The site on this BON domain-containing protein from Gemmataceae posed a mixed chemical problem. Exposed leucines lay among acidic and basic side chains on a helix, which ran into a loop bearing histidine, arginine and glycine. An antibody Fv had to cover the hydrophobic surface without leaving buried polar groups unpaired.

Target sequence: MLHTPTGPVHVLPAHAAEPESTALLLAADIRLRHRGLLRELCIEVRDGGAVLHGHAVSYYGKQMALHEARRIGIAVVANRIVVDH

Starting Fv: VH: EVQLQESGPSLVKPSQTLSLTCSVTGDSITDEDVSWIRKFPGNKLEYMGYIHTGDVKGYHPSLKSRISITRDTSKNQYYLQLNSVTTEDTATYYCARHPEPYWGQGTSVTVSS VL: DIVLTQSPATLSVTPGDSVSLSCRASQSLGIDLHWYQQKSHESPRLLIKYIRVRASGIPSRFSGSGSGTDFTLSINSVETEDFGMYFCQQYSDDIDTFGGGTKLEIK

All structures were predicted, and all outcomes were calculated at the interface rather than measured. Numbering is sequential along each chain. Binder residues are marked heavy or light, and unmarked residues belong to the target.

## Step 1: glycine and aspartate

Heavy Gly58Tyr + light Asp32Tyr replaced a glycine with no steady contact and an aspartate salt-bridged to Arg31. Predicted affinity increased, and this became the current lead. Light Tyr32 hydrogen-bonded to Arg31 and lay against Ala28, Arg31 and Leu32, while heavy Tyr58 made no lasting contact. Better coverage of the helix was the likely reason, although neither mutation was tested alone.

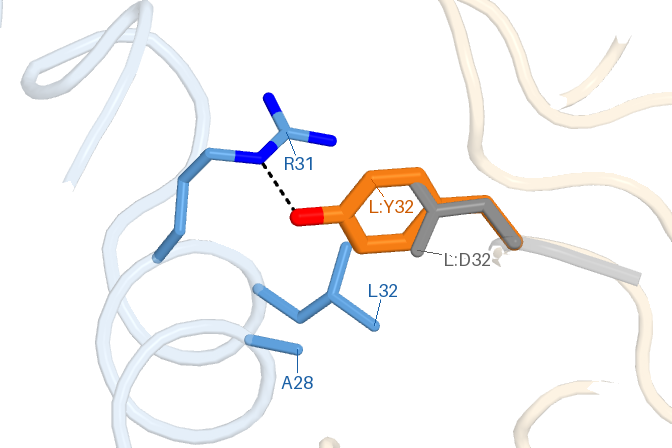
Light Asp32Tyr is shown with Ala28, Arg31 and Leu32, the old side chain in gray, the new in orange and the target in blue. Here and below, any dashes link polar atoms that lie close in one sampled model; the text counts only contacts that most of the models share.

## Step 2: heavy 99

Heavy Pro99Asn changed a CDR-H3 residue resting on Asp29 and Arg33. The calculation was indifferent, and the lead stayed. The asparagine hydrogen-bonded to Asp29 and heavy His98 settled against Leu32 and Arg33, apparently an even trade.

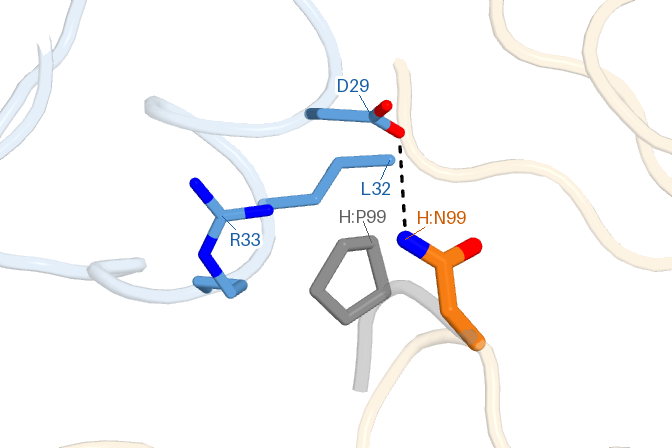
Heavy Pro99Asn is shown beside Asp29, Leu32 and Arg33.

## Step 3: position 52 in both chains

Heavy His52Thr + light Arg52Ser removed a histidine that hydrogen-bonded to His34 and touched Leu37, and an arginine paired with Glu20. The modelled interaction got weaker. The threonine touched only Gly36, and the serine held no contact. Both were probably too short to replace the lost polar links.

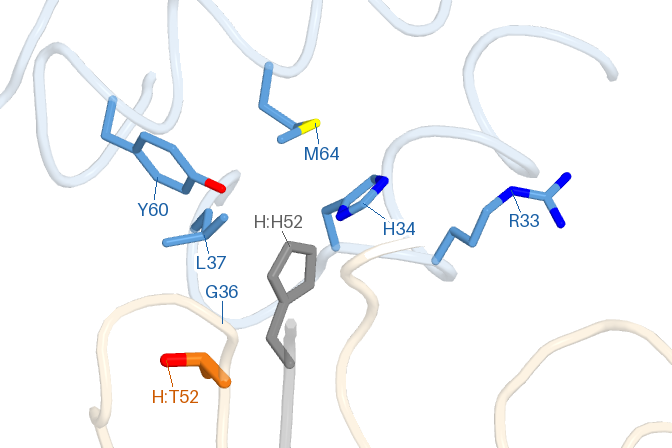
Heavy His52Thr is shown with target residues including His34, Gly36 and Leu37.

## Step 4: along the helix

Light Ile31Asn + light Tyr32His + light Tyr50Met altered the isoleucine on Glu20 and Leu24 and the two tyrosines covering the helix from Leu25 to Leu32. The variant was strongly disfavored by the calculation. It could not be placed reliably, perhaps because so much nonpolar and aromatic surface went at once.

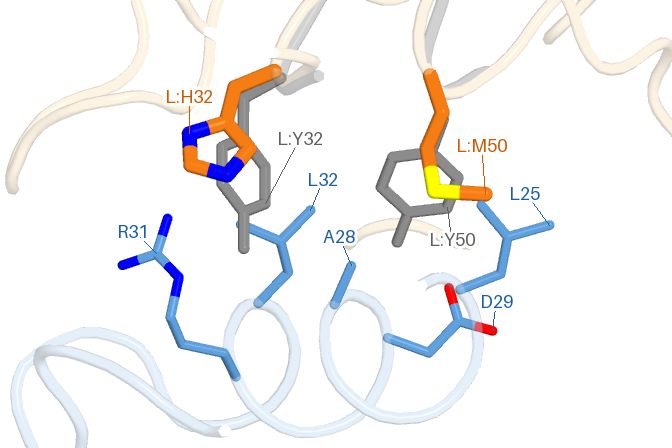
Light Tyr32His + light Tyr50Met are laid onto the earlier pose, near Leu25, Ala28, Asp29, Arg31 and Leu32.

## Step 5: light 93

Light Asp93Tyr changed a CDR-L3 residue whose backbone hydrogen-bonded to Arg35. Predicted affinity held level, and the mutation was not kept. The tyrosine reached Arg35, Gly36, Arg39 and Val57, but light Tyr91 lost a backbone hydrogen bond to Arg31, which may have offset the added surface.

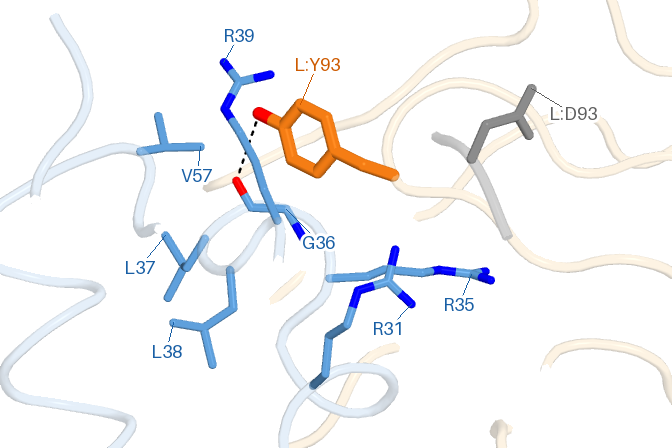
Light Asp93Tyr is shown near Arg35, Gly36, Arg39 and Val57, with the old binder laid onto the new pose.

## Step 6: three loops

Heavy Asp31Ser + heavy Pro99Asp + light Asp93Gly involved, respectively, a glancing contact with Arg33, packing against Asp29 and Arg33, and the backbone bond to Arg35. The result was comparable by the score, and the lead stayed. Heavy Asp99 held no contact and the other two only grazed the target, suggesting that the original side chains contributed little.

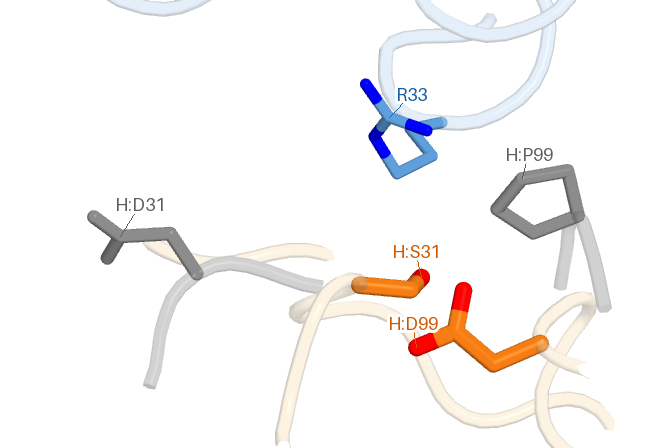
Heavy Pro99Asp + heavy Asp31Ser are shown near Arg33, with the old binder laid onto the new pose.

## Step 7: heavy 32

Heavy Glu32Asn replaced a CDR-H1 glutamate that by now only brushed Arg33. The modelled interaction got stronger, giving a new lead. The asparagine hydrogen-bonded to Arg33, while Arg35 gained a salt bridge with heavy Asp33 and a hydrogen bond with heavy Ser35. The shorter, neutral amide may have let the whole loop sit better.

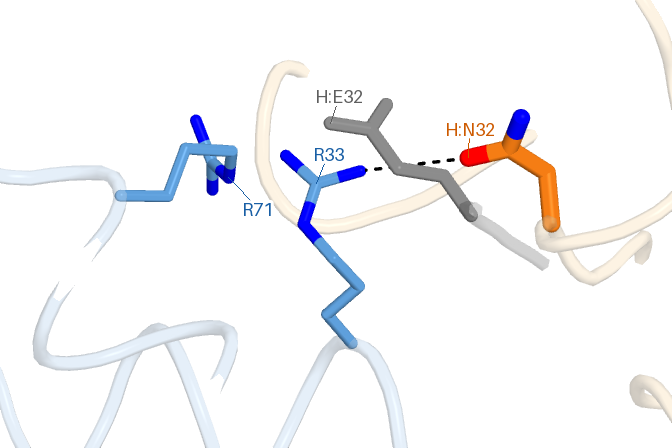
Heavy Glu32Asn is shown with Arg33 and Arg71.

## Step 8: heavy 53

Heavy Thr53Pro changed the CDR-H2 residue lying against Tyr60. By the model, this variant was less likely to bind. Proline only skimmed Leu37 and Tyr60, and heavy Asp33 lost its bridge to Arg35, possibly because the rigid ring constrained the loop.

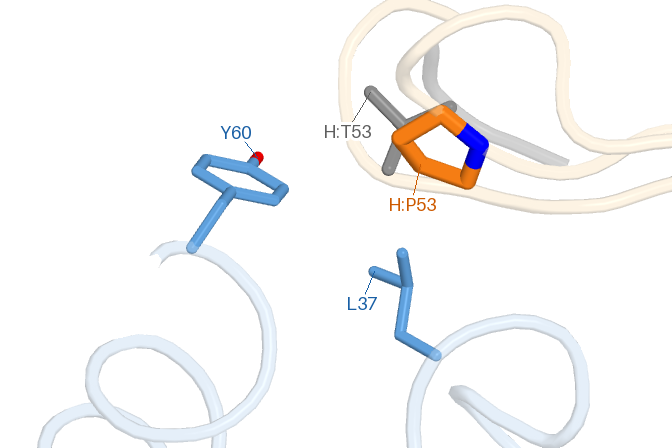
Heavy Thr53Pro is shown beside Leu37 and Tyr60.

## Step 9: light 32 and 96

Light Tyr32Phe + light Asp96Glu took the hydroxyl from a ring on Ala28 and Arg31 and lengthened an acid paired with Arg35. Predicted affinity decreased. The salt bridge survived, but the ring now met Ala28 and Leu32 without Arg31. The hydroxyl may have helped hold that arginine, though the longer acid could also have been responsible.

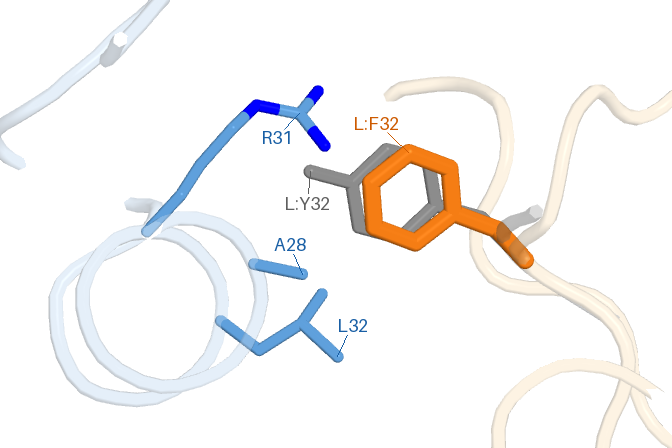
Light Tyr32Phe is shown with Ala28, Arg31 and Leu32.

## Step 10: a base at light 50

Light Tyr50Arg replaced the CDR-L2 ring that covered Leu25, Ala28 and Asp29 and hydrogen-bonded to both the side chain and backbone of Asp29. The variant was far inferior by the score. No reliable pose emerged. Although opposite in charge to Asp29, a flexible arginine presumably could not reproduce the ring's fit.

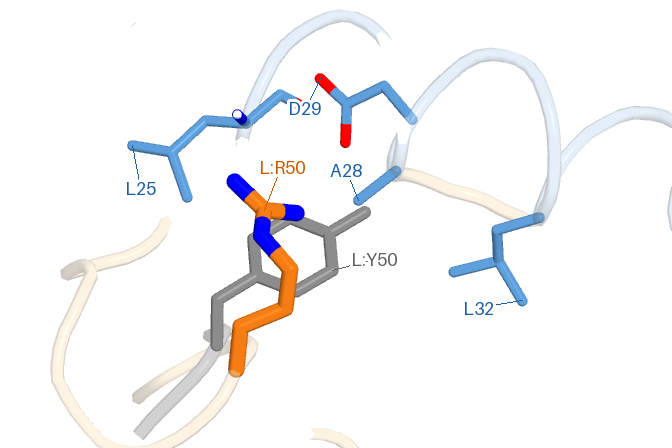
Light Tyr50Arg is laid onto the earlier pose, beside Leu25, Ala28, Asp29 and Leu32.

## Step 11: position 50 in both chains

Heavy Tyr50Arg + light Tyr50Gln changed the heavy tyrosine on Arg35 and Gly36 and the light tyrosine bonded to Asp29. Predicted affinity fell sharply, and the model found no convincing placement. Losing the light ring may have sufficed, and a positive charge near Arg35 could have added repulsion.

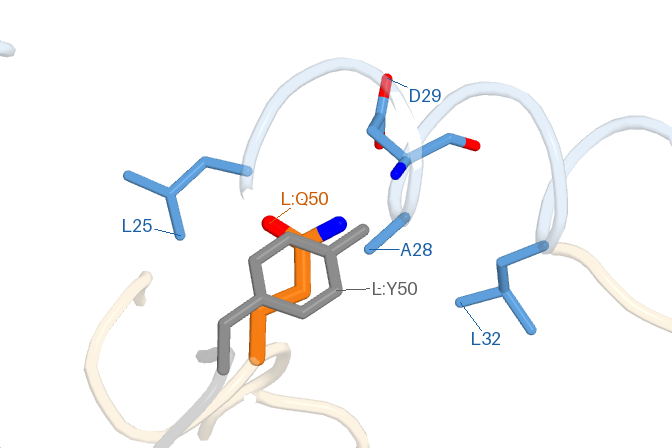
Light Tyr50Gln is shown with Leu25, Ala28, Asp29 and Leu32.

## Step 12: two rings and an amide

Heavy Thr53Phe + light Arg52Asn + light Asp96Tyr altered the contact with Tyr60 and the salt bridges to Glu20 and Arg35. The calculation disfavored the combination. The pose shifted, with heavy Phe53 on His34 and Met64, light Tyr96 on Arg35, and light Asn52 grazing Ala17 and Glu18. The new packing apparently did not repay the lost charge pairs.

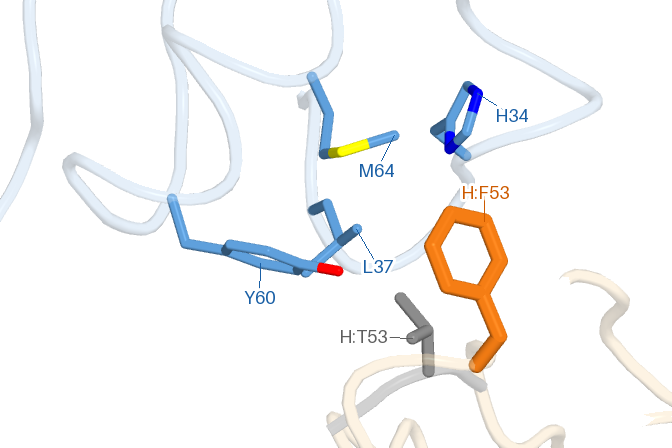
Heavy Thr53Phe is shown among His34, Leu37, Tyr60 and Met64.

## Step 13: heavy 31

Heavy Asp31Met replaced an aspartate in faint contact with His34 and Tyr60. The modelled interaction weakened. Methionine found no steady partner, and Arg35 lost its links to heavy Asp33 and heavy Ser35, so the cost was probably indirect.

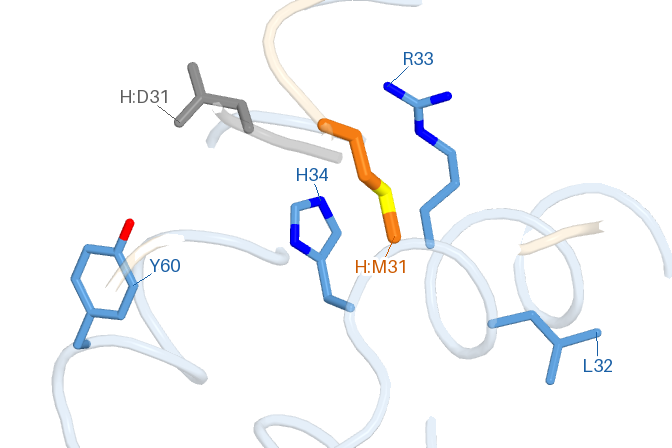
Heavy Asp31Met is shown near Leu32, Arg33, His34 and Tyr60.

## Step 14: both CDR2 loops

Heavy Thr53Ile + light Tyr50Asp + light Arg52Lys changed partners of Tyr60, Asp29 and Glu20, respectively. The model rated this variant much less likely to bind. With no dependable pose, new contacts could not be assigned, but the change at light 50 was the main suspect.

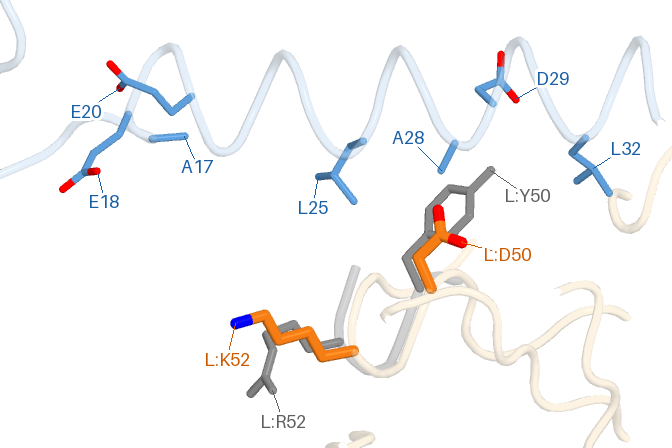
Light Tyr50Asp + light Arg52Lys are shown with target residues including Glu20, Leu25 and Asp29.

## Step 15: around the helix end

Heavy Asp33Val + heavy Pro99Asn + light Tyr91Ala replaced an acid paired with Arg35, a proline on Asp29, Leu32 and Arg33, and a tyrosine that touched Leu32 and bonded through its backbone to Arg31. The calculation favored the set, which became the current lead.

Heavy Val33 lay against Arg33 and Arg35 and formed a backbone-to-backbone hydrogen bond with Arg33. Light Ala91 still touched Leu32. Heavy Asn99 hardly reached Asp29, but heavy His98 gained a hydrogen bond to it. With light Asp96 still pairing with Arg35, close packing may have been worth more than a second acid, though the valine was never tested alone.

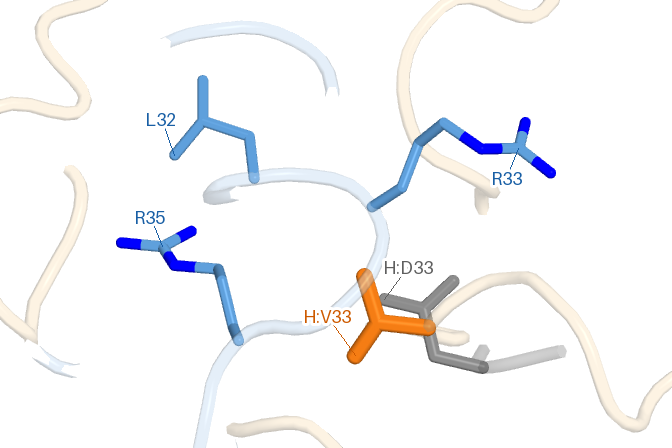
Heavy Asp33Val is shown with Leu32, Arg33 and Arg35.

## Step 16: an acid at light 50

Light Tyr50Asp, now alone, replaced the ring that lay on Leu25, Ala28 and Leu32 and bonded to Asp29. Predicted affinity dropped steeply, and no trustworthy pose remained. A short acid would be expected to uncover the leucines and repel Asp29.

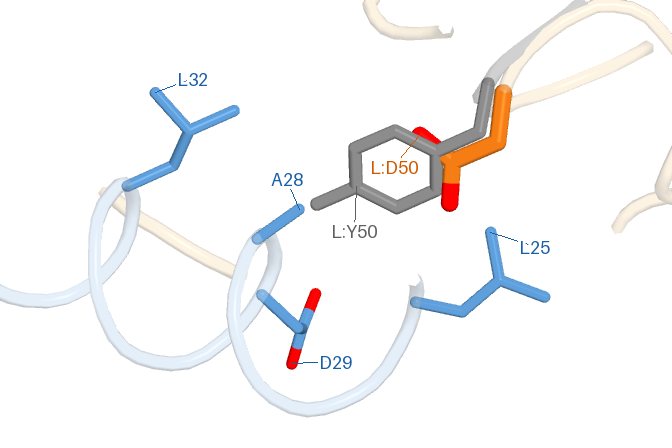
Light Tyr50Asp is laid onto the earlier pose, near Leu25, Ala28, Asp29 and Leu32.

## Step 17: heavy 52

Heavy His52Asn changed the histidine that bonded to His34 and rested on Leu37. The modelled interaction was about as strong, and the lead stayed. In a shifted pose, the asparagine kept Leu37 and bonded to the backbone of Arg35 and Gly36, while heavy Thr53 bonded to His34. One polar network seemed to substitute for another.

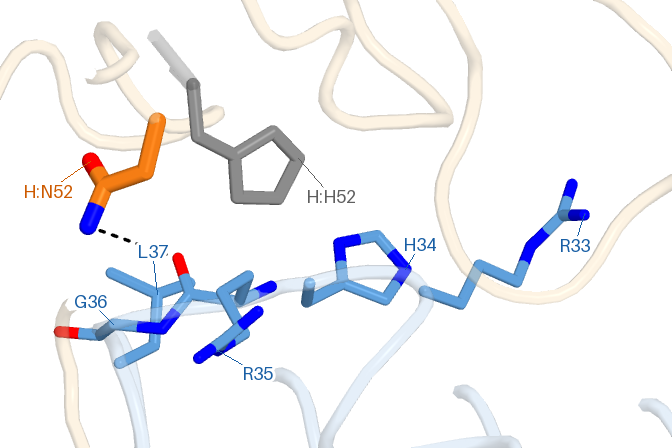
Heavy His52Asn is shown beside the target stretch from Arg33 to Leu37.

## What the predictions favored

The best design came from step 15 and was far superior to the start by the score. It carried heavy Glu32Asn + heavy Asp33Val + heavy Gly58Tyr + heavy Pro99Asn + light Asp32Tyr + light Tyr91Ala.

Final Fv: VH: EVQLQESGPSLVKPSQTLSLTCSVTGDSITDNVVSWIRKFPGNKLEYMGYIHTGDVKYYHPSLKSRISITRDTSKNQYYLQLNSVTTEDTATYYCARHNEPYWGQGTSVTVSS VL: DIVLTQSPATLSVTPGDSVSLSCRASQSLGIYLHWYQQKSHESPRLLIKYIRVRASGIPSRFSGSGSGTDFTLSINSVETEDFGMYFCQQASDDIDTFGGGTKLEIK

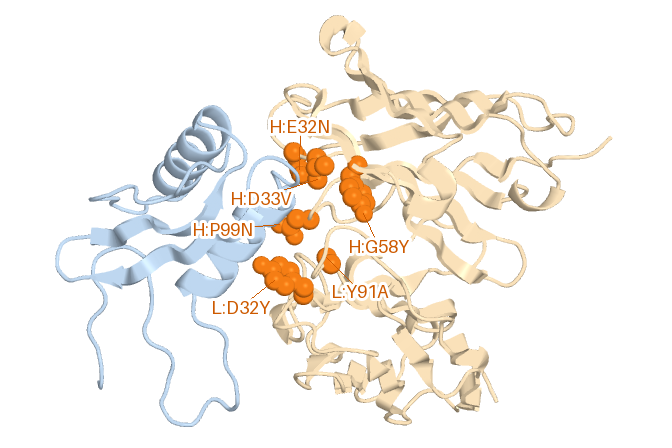
The final complex is shown with the target pale blue, the binder pale orange and the changed side chains as orange spheres.

On the helix, the predictions favored tyrosines at light 32 and light 50, whose rings covered nonpolar surface while they hydrogen-bonded to Arg31 and Asp29. Every variant lacking light Tyr50 was strongly disfavored. The favored designs also kept light Arg52 opposite Glu20 and light Asp96 opposite Arg35, although neither was varied alone.

Around Arg33 and the following loop, the model preferred a small amide at heavy 32 and, within a combination, valine at heavy 33. It accepted histidine or asparagine at heavy 52, with heavy Tyr50 lying over Arg35 and Gly36. Heavy 99 and light 93 were tolerant. The calculations argued against proline at heavy 53, methionine at heavy 31, trading the light chain's salt bridges for bulk and, above all, replacing light Tyr50.